Engineer: An arginine on one of the target's loops is ringed by side chains from the starting nanobody, so I'll begin there. The target is an Arm DNA-binding domain-containing protein from Flavobacteriaceae, possibly just one domain of it.

Target sequence: MRTSSTFSILFWVYGKRAVNNKANIYIRVTLNGKRVNISLKKKINISTWDEKLQRASGTDKDSRILNLYLNEYNQQQLYFEENAVNAAMSEVVNYLK

Starting nanobody: EVQLQASGGGLVQAGGSLRLSCAASGSFYGIDDAAWYRQSPGKERELVAKSDDEGTDYADSVKGRFTISNDAAKNTVDLQMNSLKPEDTAVYYCNAMVNIGKRIRGLVDEVWGQGTQVTVSS

This is the structural model for those sequences.
Amino acid sequence: MRTSSTFSILFWVYGKRAVNNKANIYIRVTLNGKRVNISLKKKINISTWDEKLQRASGTDKDSRILNLYLNEYNQQQLYFEENAVNAAMSEVVNYLK
Amino acid sequence: EVQLQASGGGLVQAGGSLRLSCAASGSFYGIDDAAWYRQSPGKERELVAKSDDEGTDYADSVKGRFTISNDAAKNTVDLQMNSLKPEDTAVYYCNAMVNIGKRIRGLVDEVWGQGTQVTVSS
Repeated sequence: MRTSSTFSILFWVYGKRAVNNKANIYIRVTLNGKRVNISLKKKINISTWDEKLQRASGTDKDSRILNLYLNEYNQQQLYFEENAVNAAMSEVVNYLK
Repeated sequence: EVQLQASGGGLVQAGGSLRLSCAASGSFYGIDDAAWYRQSPGKERELVAKSDDEGTDYADSVKGRFTISNDAAKNTVDLQMNSLKPEDTAVYYCNAMVNIGKRIRGLVDEVWGQGTQVTVSS
């Protein structure tokens, strides 16, 4: 079994629930094999989501704003590896422990 | 550990009705959104109906015949199916994003129910 340092974030769009080509985007947080999702309470056009890059591929304002939110969550992974996550992420980590 | 139990399937004649029920149990604080899917042999699973904070939506093939509803008191998500056609024959699956967070908004877990067979005869 790996230690609590096994922490990762994956963004995913629920395409199988898409309506009008839009679907909710979620954050999957994994700690030592346990998973939970955080709903961003945001919809994205499924055709602009790049699953390999983990980012919206559009150049429009909405894509740029979403990608800034996603960058913030990626920084929480770095902060976790240095034992310095913020309070909200601490609640997620405690749930998964 | 949240579980979903789908029930209510069966054999019915064309033009008939069935009500499917999806009961949630376990440790959770509510159902954030829910959906019913179906799968016919040789086909991919397809969305039939969904319910979320923006309301309900349906596949074009079932609009006006099917109604999704939830009962927070019973923790069930039901699918009322009227005017059934042979092409509605499939295994039906319920699915929910279940709220598991006491403090964190949007902390959810995805749960699938086991399938329930619906067969519509001519």

What surrounds that arginine?

Analyst: It is target R17, met by binder D33, A35, Y37, L47, K50 and N95, numbering sequentially rather than by an antibody scheme. CDR3 also runs along the target's N37–S39 strand and reaches a helix bearing E91, V92 and Y95. All structures here are models, and the binding effects are predicted from them, not measured.

Engineer: The first mutant combines M97→D and I100→M in CDR3. M97 rests on target W12 and Y26, and I100 on V36 and Y95. What happens?

Analyst: The ranking hardly moves, so the starting design remains the current lead. D97 gives up W12 but hydrogen-bonds to Y26 and forms a salt bridge with R17, while binder D33 loses its own bridge there. M100 keeps only Y95. Gains and losses may cancel.

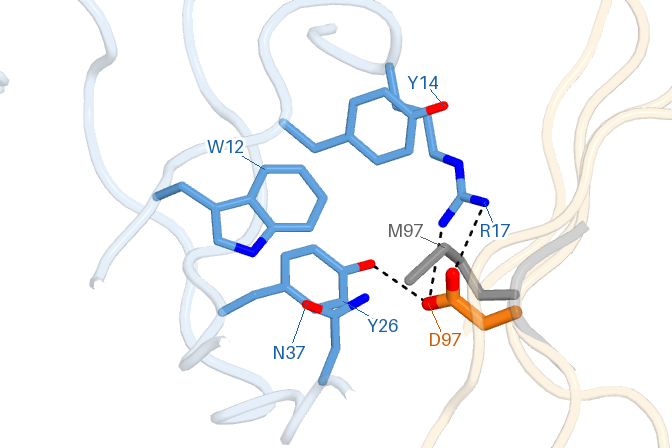
M97→D near target W12, R17 and Y26, with the old side chain gray, the new one orange and target residues blue. Dashes in these pictures mark polar contacts in a single prediction; only those that persist from model to model count as bonds in the text.

Engineer: What about D33→N with D109→G? D33, in CDR1, pairs with target R17, while D109, in CDR3, has no consistent partner.

Analyst: That mutant ranks worse, and its placement on the target is too uncertain to read contacts from. Removing a negative charge beside R17 is a plausible cause, but glycine could also loosen CDR3.

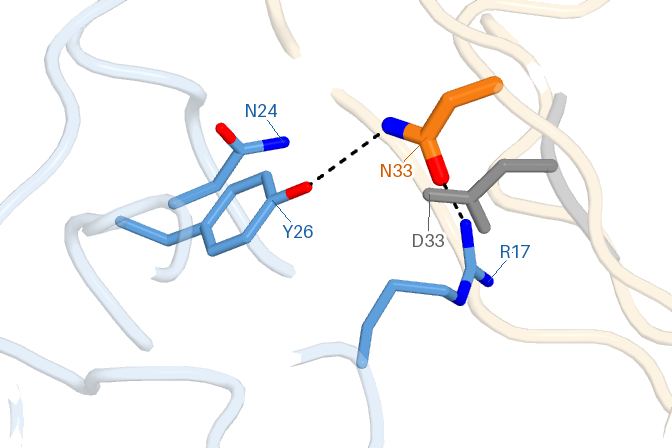
D33→N with target R17, N24 and Y26.

Engineer: R103→K changes a CDR3 residue lying against target E91. Does the kind of positive side chain matter?

Analyst: The calculation is indifferent, and R103 stays. Lysine still lies against E91 and adds a hydrogen bond through its backbone. Either long, basic side chain seems to suit this acidic spot.

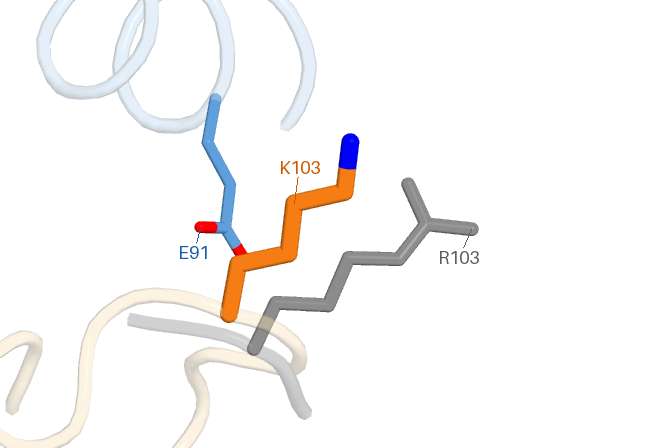
R103→K beside target E91.

Engineer: Now A34→S in CDR1 and A96→I in CDR3. Both alanines only graze target R17.

Analyst: Together they leave the prediction essentially unchanged and are not kept. Serine and isoleucine remain just as peripheral. Binder D33 loses its salt bridge to R17 without an evident cost, so that bridge alone does not decide the ranking.

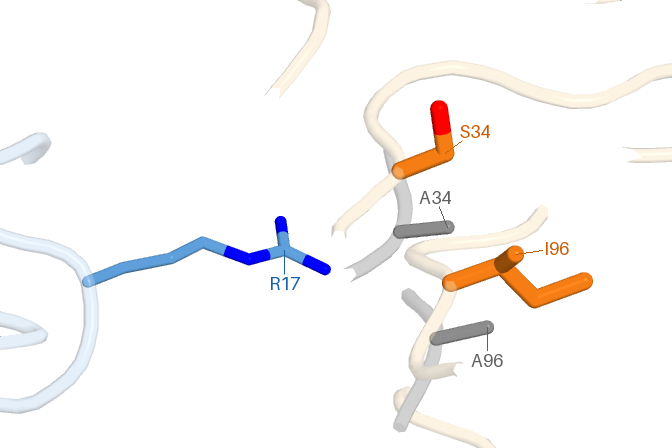
A34→S and A96→I near target R17.

Engineer: G106, in CDR3, makes a backbone-to-backbone hydrogen bond with target S39. How does G106→N fare?

Analyst: It is expected to enhance affinity and becomes the current lead. Asparagine preserves that bond, adds another to the S39 backbone, and settles against S39 and K41. A small polar side chain probably fills space that glycine leaves empty without disturbing the strand pairing.

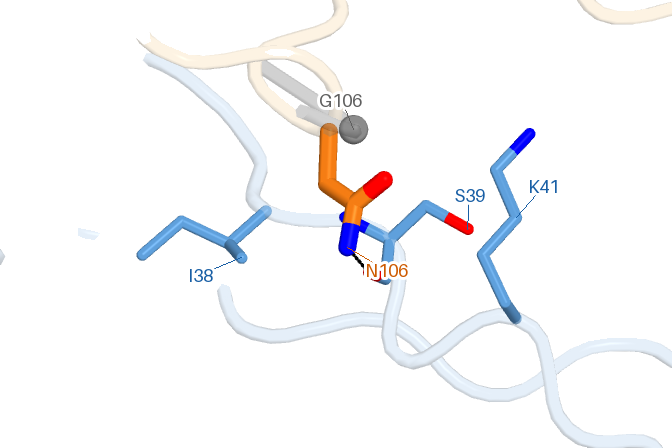
G106→N alongside target I38, S39 and K41.

Engineer: Binder N95, in CDR3, hydrogen-bonds to target Y14 and R17. What does N95→E do on the new lead?

Analyst: It ranks about level, so N95 stays. Glutamate keeps a bond to Y14 and replaces the hydrogen bonds to R17 with a salt bridge, while binder D33 loses a bond to target N24. This looks like an even exchange of polar contacts.

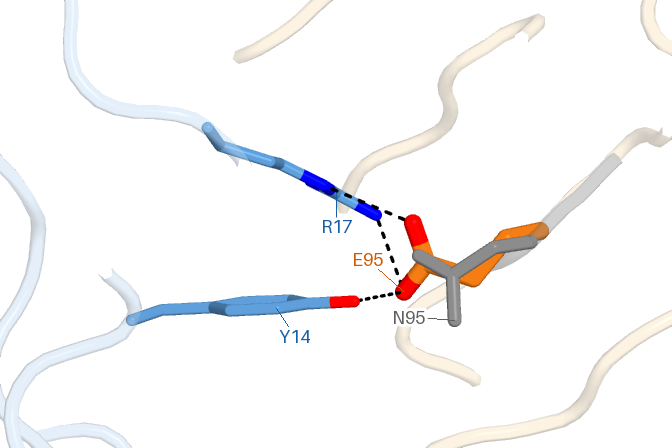
N95→E with target Y14 and R17.

Engineer: And D32→Y? That CDR1 aspartate has a salt bridge to target K41.

Analyst: The calculation disfavors it. Tyrosine hydrogen-bonds to S39 and leans on S39 and K41, but cannot pair with the lysine's charge. Binder R103 gains a bridge to target E91, and D33 loses its bond to N24. I infer that charge serves better than bulk beside K41.

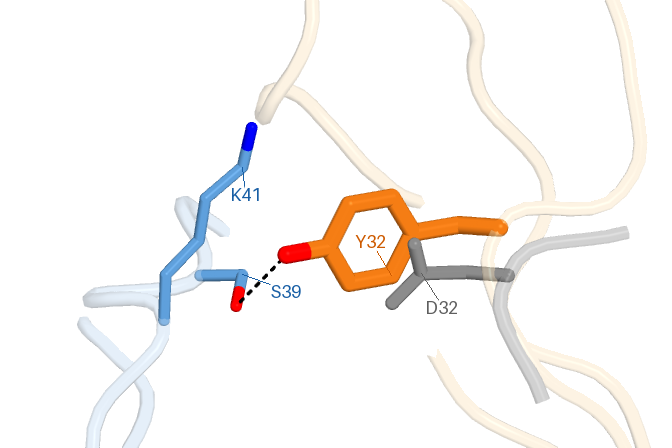
D32→Y next to target S39 and K41.

Engineer: In CDR2, consider D52→V with G55→D. D52 forms a salt bridge with target K43, and G55 has no lasting contact.

Analyst: This pair is favored by the calculation, and both mutations enter the current lead. V52 sits against target R17 and V19, and D55 also touches V19. Binder K50 shifts its hydrogen bonding from the backbone of R17 to that of K16 and A18, while D33 loses bonds to N24 and Y26. A closer fit around the target loop may explain the gain, though neither mutation can be credited separately.

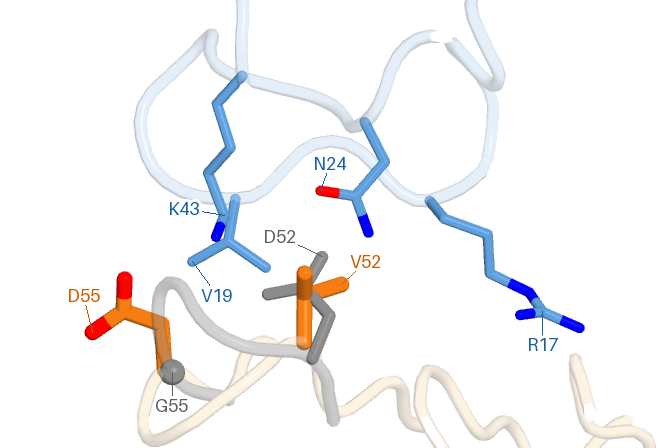
D52→V and G55→D near target R17, V19 and K43, with the old binder laid onto the new pose.

Engineer: Next comes D33→Y with L107→V. D33 bridges to target R17, and L107, in CDR3, covers V36 and Y95.

Analyst: These are expected to hurt and are dropped. Y33 lies against Y14 and R17 but supplies no charge, and the shorter V107 touches V36 without reaching Y95. Binder D57 also loses target V19. Either mutation could be responsible.

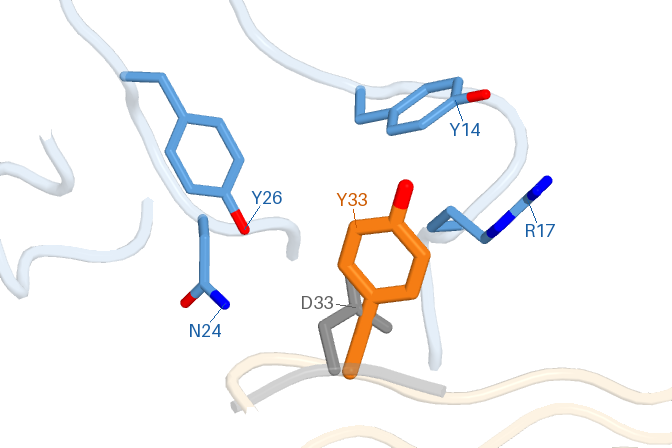
D33→Y among target Y14, R17, N24 and Y26.

Engineer: Suppose the mutations are V52→W and L107→Y. V52 touches target R17 and V19, and L107 still spans V36 and Y95.

Analyst: No clear difference emerges, and the lead stands. W52 leaves R17 and spreads over V19, K22, A23 and K43, while Y107 keeps leucine's partners. There seems to be room for large rings, but no net reward for this pair.

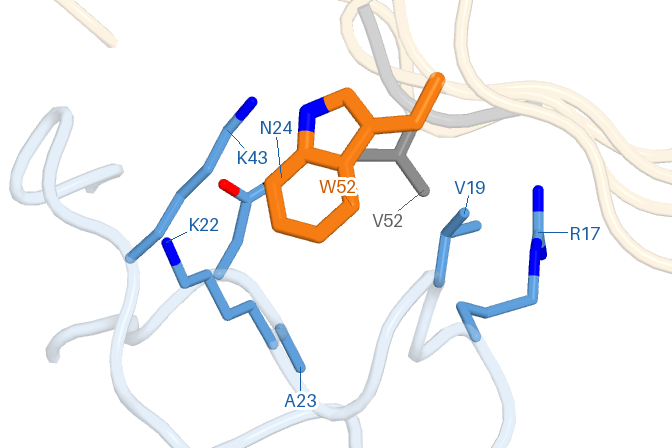
V52→W with target V19, K22, A23 and K43.

Engineer: How about D33→S and D55→N? The first aspartate pairs with target R17, and the second rests against V19.

Analyst: The mutant ranks below the lead. S33 offers R17 a hydrogen bond in place of a salt bridge, and N55 still touches V19. Losing negative charge against a basic site is a likely reason. Every replacement of D33 so far ranks worse, though each comes with another mutation.

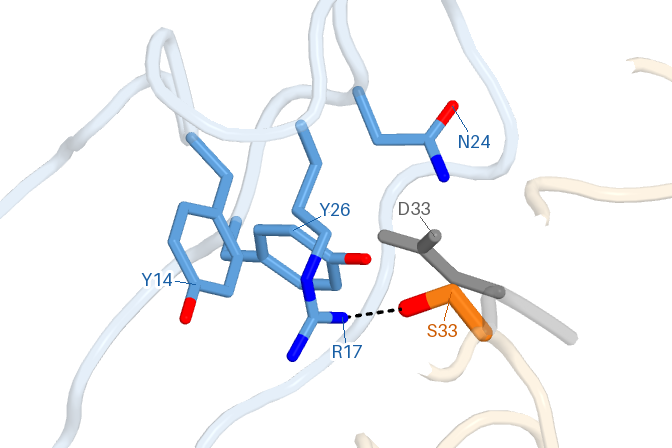
D33→S near target Y14, R17, N24 and Y26.

Engineer: L107→K, on its own, puts a charge where leucine meets target V36 and Y95. What is the prediction?

Analyst: It is expected to help, and K107 joins the current lead. Lysine keeps both contacts and adds a hydrogen bond to Y95, while binder I104 gains contact with target I38. Its hydrocarbon stem probably does leucine's job, with the amino tip adding a polar attachment.

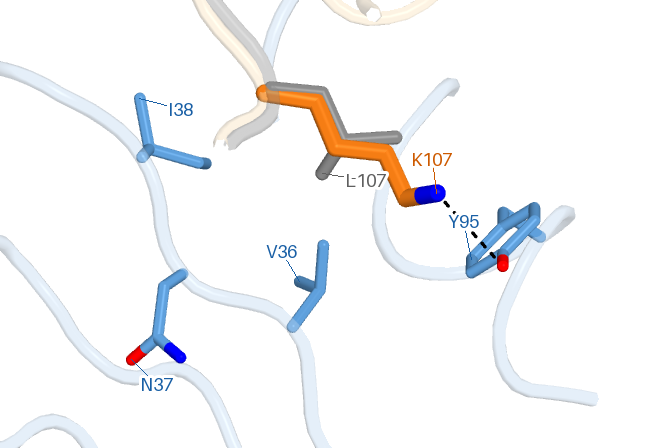
L107→K beside target V36, I38 and Y95.

Engineer: E54, in CDR2, starts out paired with target K43 but has no regular partner in this lead. What does E54→G do?

Analyst: It is effectively neutral and is not adopted. Glycine makes no stable contact either, which suggests that the side chain contributes little in this pose.

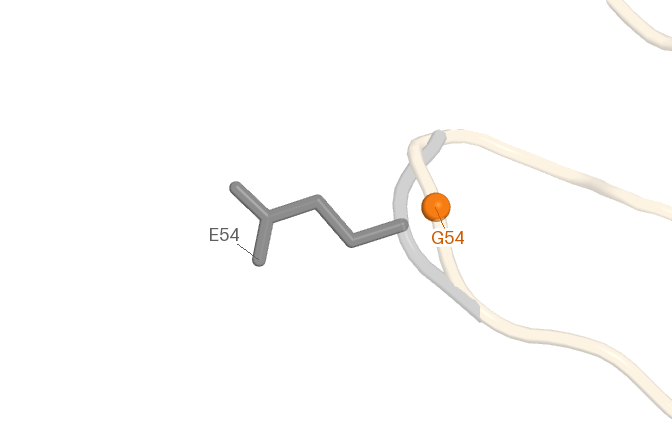
E54→G, with no target residue close enough to be drawn.

Engineer: Nearby in CDR2, D57 touches target V19. And if it becomes proline, D57→P?

Analyst: The calculation strongly disfavors that. Proline still touches V19, but more distant contacts disappear: binder D32 loses its hydrogen bond to target S39, D33 its close fit against R17, and E110 its salt bridge to R17. Proline restricts the backbone and removes its amide hydrogen, so it may shift how the nanobody sits. The lost charge could matter too.

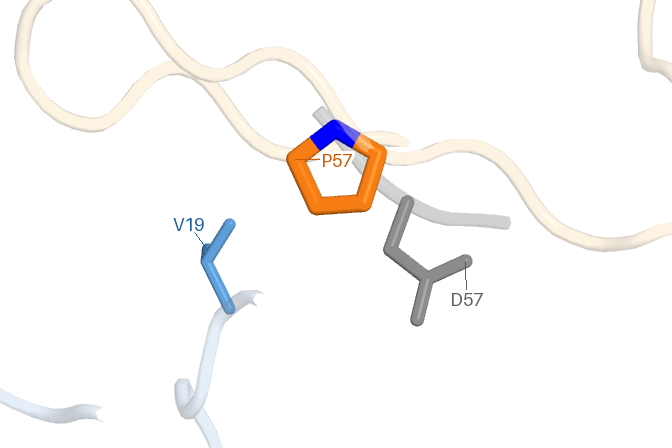
D57→P next to target V19.

Engineer: Back in CDR3, take R105→V and V108→T. R105 just brushes target I38. V108 lies on Y26 and N37 and pairs with the N37 backbone.

Analyst: The mutant ranks alongside the lead, which is retained. V105 remains marginal, and T108 keeps Y26 and the backbone bond, although binder K107 loses its hydrogen bond to target Y95. Threonine branches like valine, which probably preserves the strand-like shape.

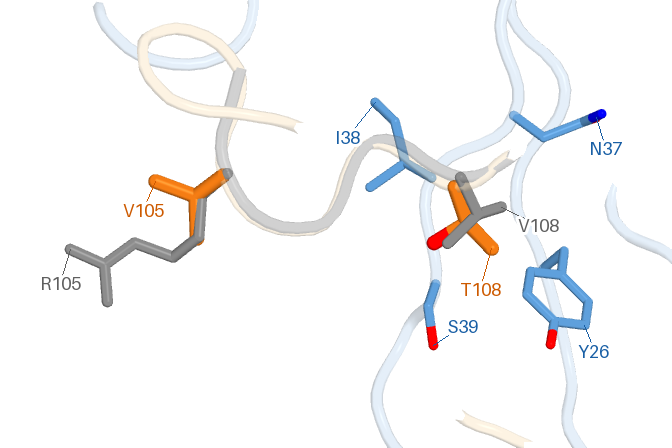
V108→T and R105→V along target Y26, N37, I38 and S39.

Engineer: What of D32→Q with I104→G? D32 now bonds to target S39 as well as K41, and I104, in CDR3, nestles among I38, E91, V92 and Y95.

Analyst: They are expected to reduce affinity sharply. Q32 keeps S39 but loses the K41 salt bridge, and G104 makes no sustained contact. Binder D33 and E110 also lose their bridges to target R17. Emptying a largely hydrophobic niche and removing a charge pair could both be costly, and this mutant cannot separate them.

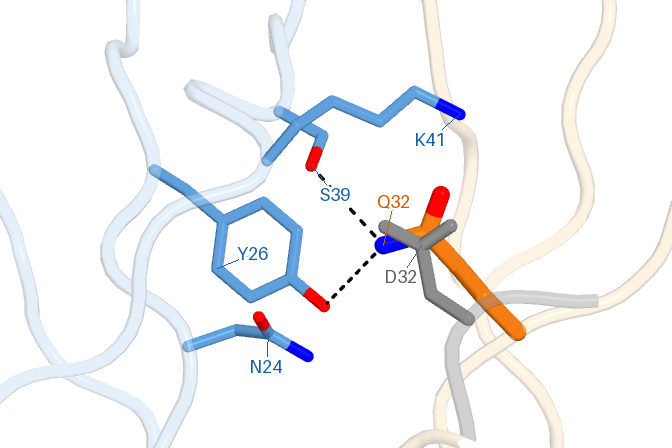
D32→Q near target Y26, S39 and K41.

Engineer: Then D32→E with K50→P. D32 has those same partners. K50, in CDR2, bonds to the backbone of target K16 and A18 and lies against R17 and V19.

Analyst: The result is roughly a tie, so neither is carried forward. E32 retains both S39 and the K41 bridge, consistent with a preference for an acid here. P50 touches R17 and bonds to it through its backbone, while binder V52 and D55 lose target V19. The contacts don't explain why those losses cost so little.

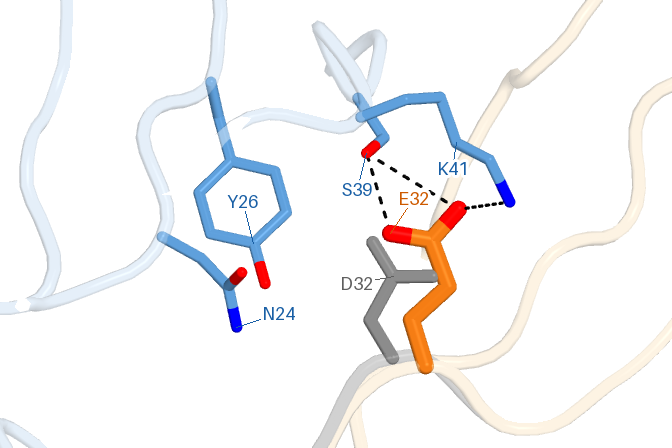
D32→E near target Y26, S39 and K41.

Engineer: V52→D restores the original residue. In this lead, V52 touches target V19 and K43.

Analyst: The ranking is much the same, and V52 stays. Aspartate keeps V19 and regains the salt bridge to K43. Valine therefore seems dispensable, and the earlier CDR2 gain may owe more to D55, although G55→D is never examined alone.

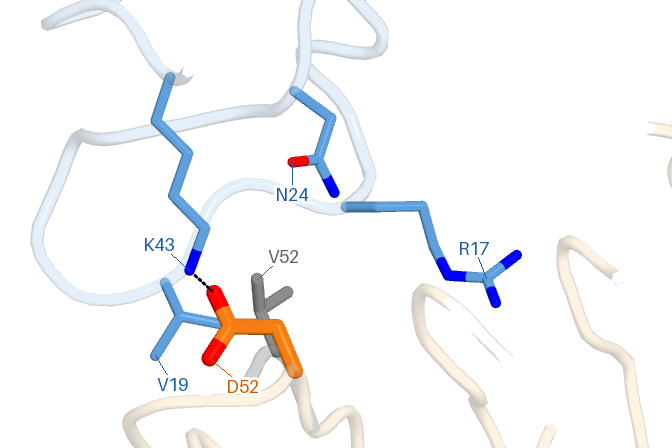
V52→D with target R17, V19 and K43.

Engineer: What about M97→Y and V108→P? M97 rests on target W12, Y14 and Y26, and V108 holds Y26 and N37, including the backbone bond.

Analyst: This mutant ranks far worse, with no reliable binding geometry to inspect. Proline cannot donate a backbone hydrogen bond, so it may break the pairing with N37. A rigid tyrosine might also crowd the aromatic patch where flexible methionine fits.

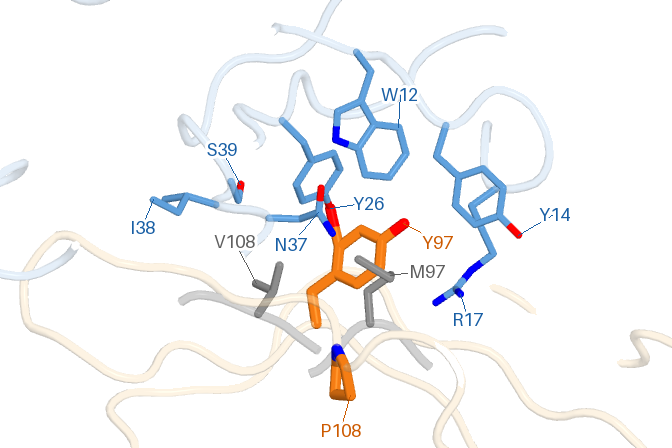
M97→Y and V108→P near target W12, Y14, Y26 and N37.

Engineer: Which design comes out on top overall?

Analyst: The one carrying D52→V, G55→D, G106→N and L107→K. It ranks far better than the start, and its interface is predicted with confidence.

Final sequence: EVQLQASGGGLVQAGGSLRLSCAASGSFYGIDDAAWYRQSPGKERELVAKSVDEDTDYADSVKGRFTISNDAAKNTVDLQMNSLKPEDTAVYYCNAMVNIGKRIRNKVDEVWGQGTQVTVSS

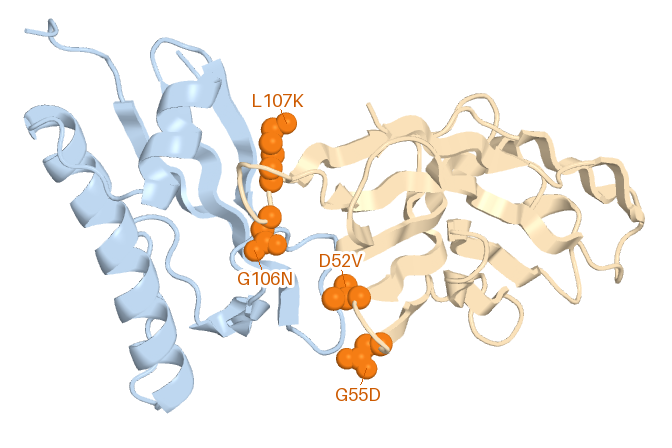
The whole final complex, with the target pale blue, the binder pale orange and side chains that differ from the start as orange spheres.

Engineer: So what does this target want from a binder?

Analyst: The predictions favor acidic and polar side chains facing its basic residues: an acid at binder position 32 for target K41, and D33, N95 and E110 around R17. CDR2 covers the V19 loop with D55 and D57, and position 52 is permissive.

In CDR3, they favor backbone pairing with target N37 and S39, using a branched residue at 108 and asparagine at 106. Lysine at 107 supplies a long stem and polar tip for target V36 and Y95. The top design also keeps hydrophobic I104 against the helix, M97 on the aromatic patch and a basic residue at 103 beside E91.

They argue against tyrosine at 32 and proline at 57. With less certainty, because those mutations come in pairs, they also discourage removing the charge at 33, stripping the side chain from 104, or putting proline at 108.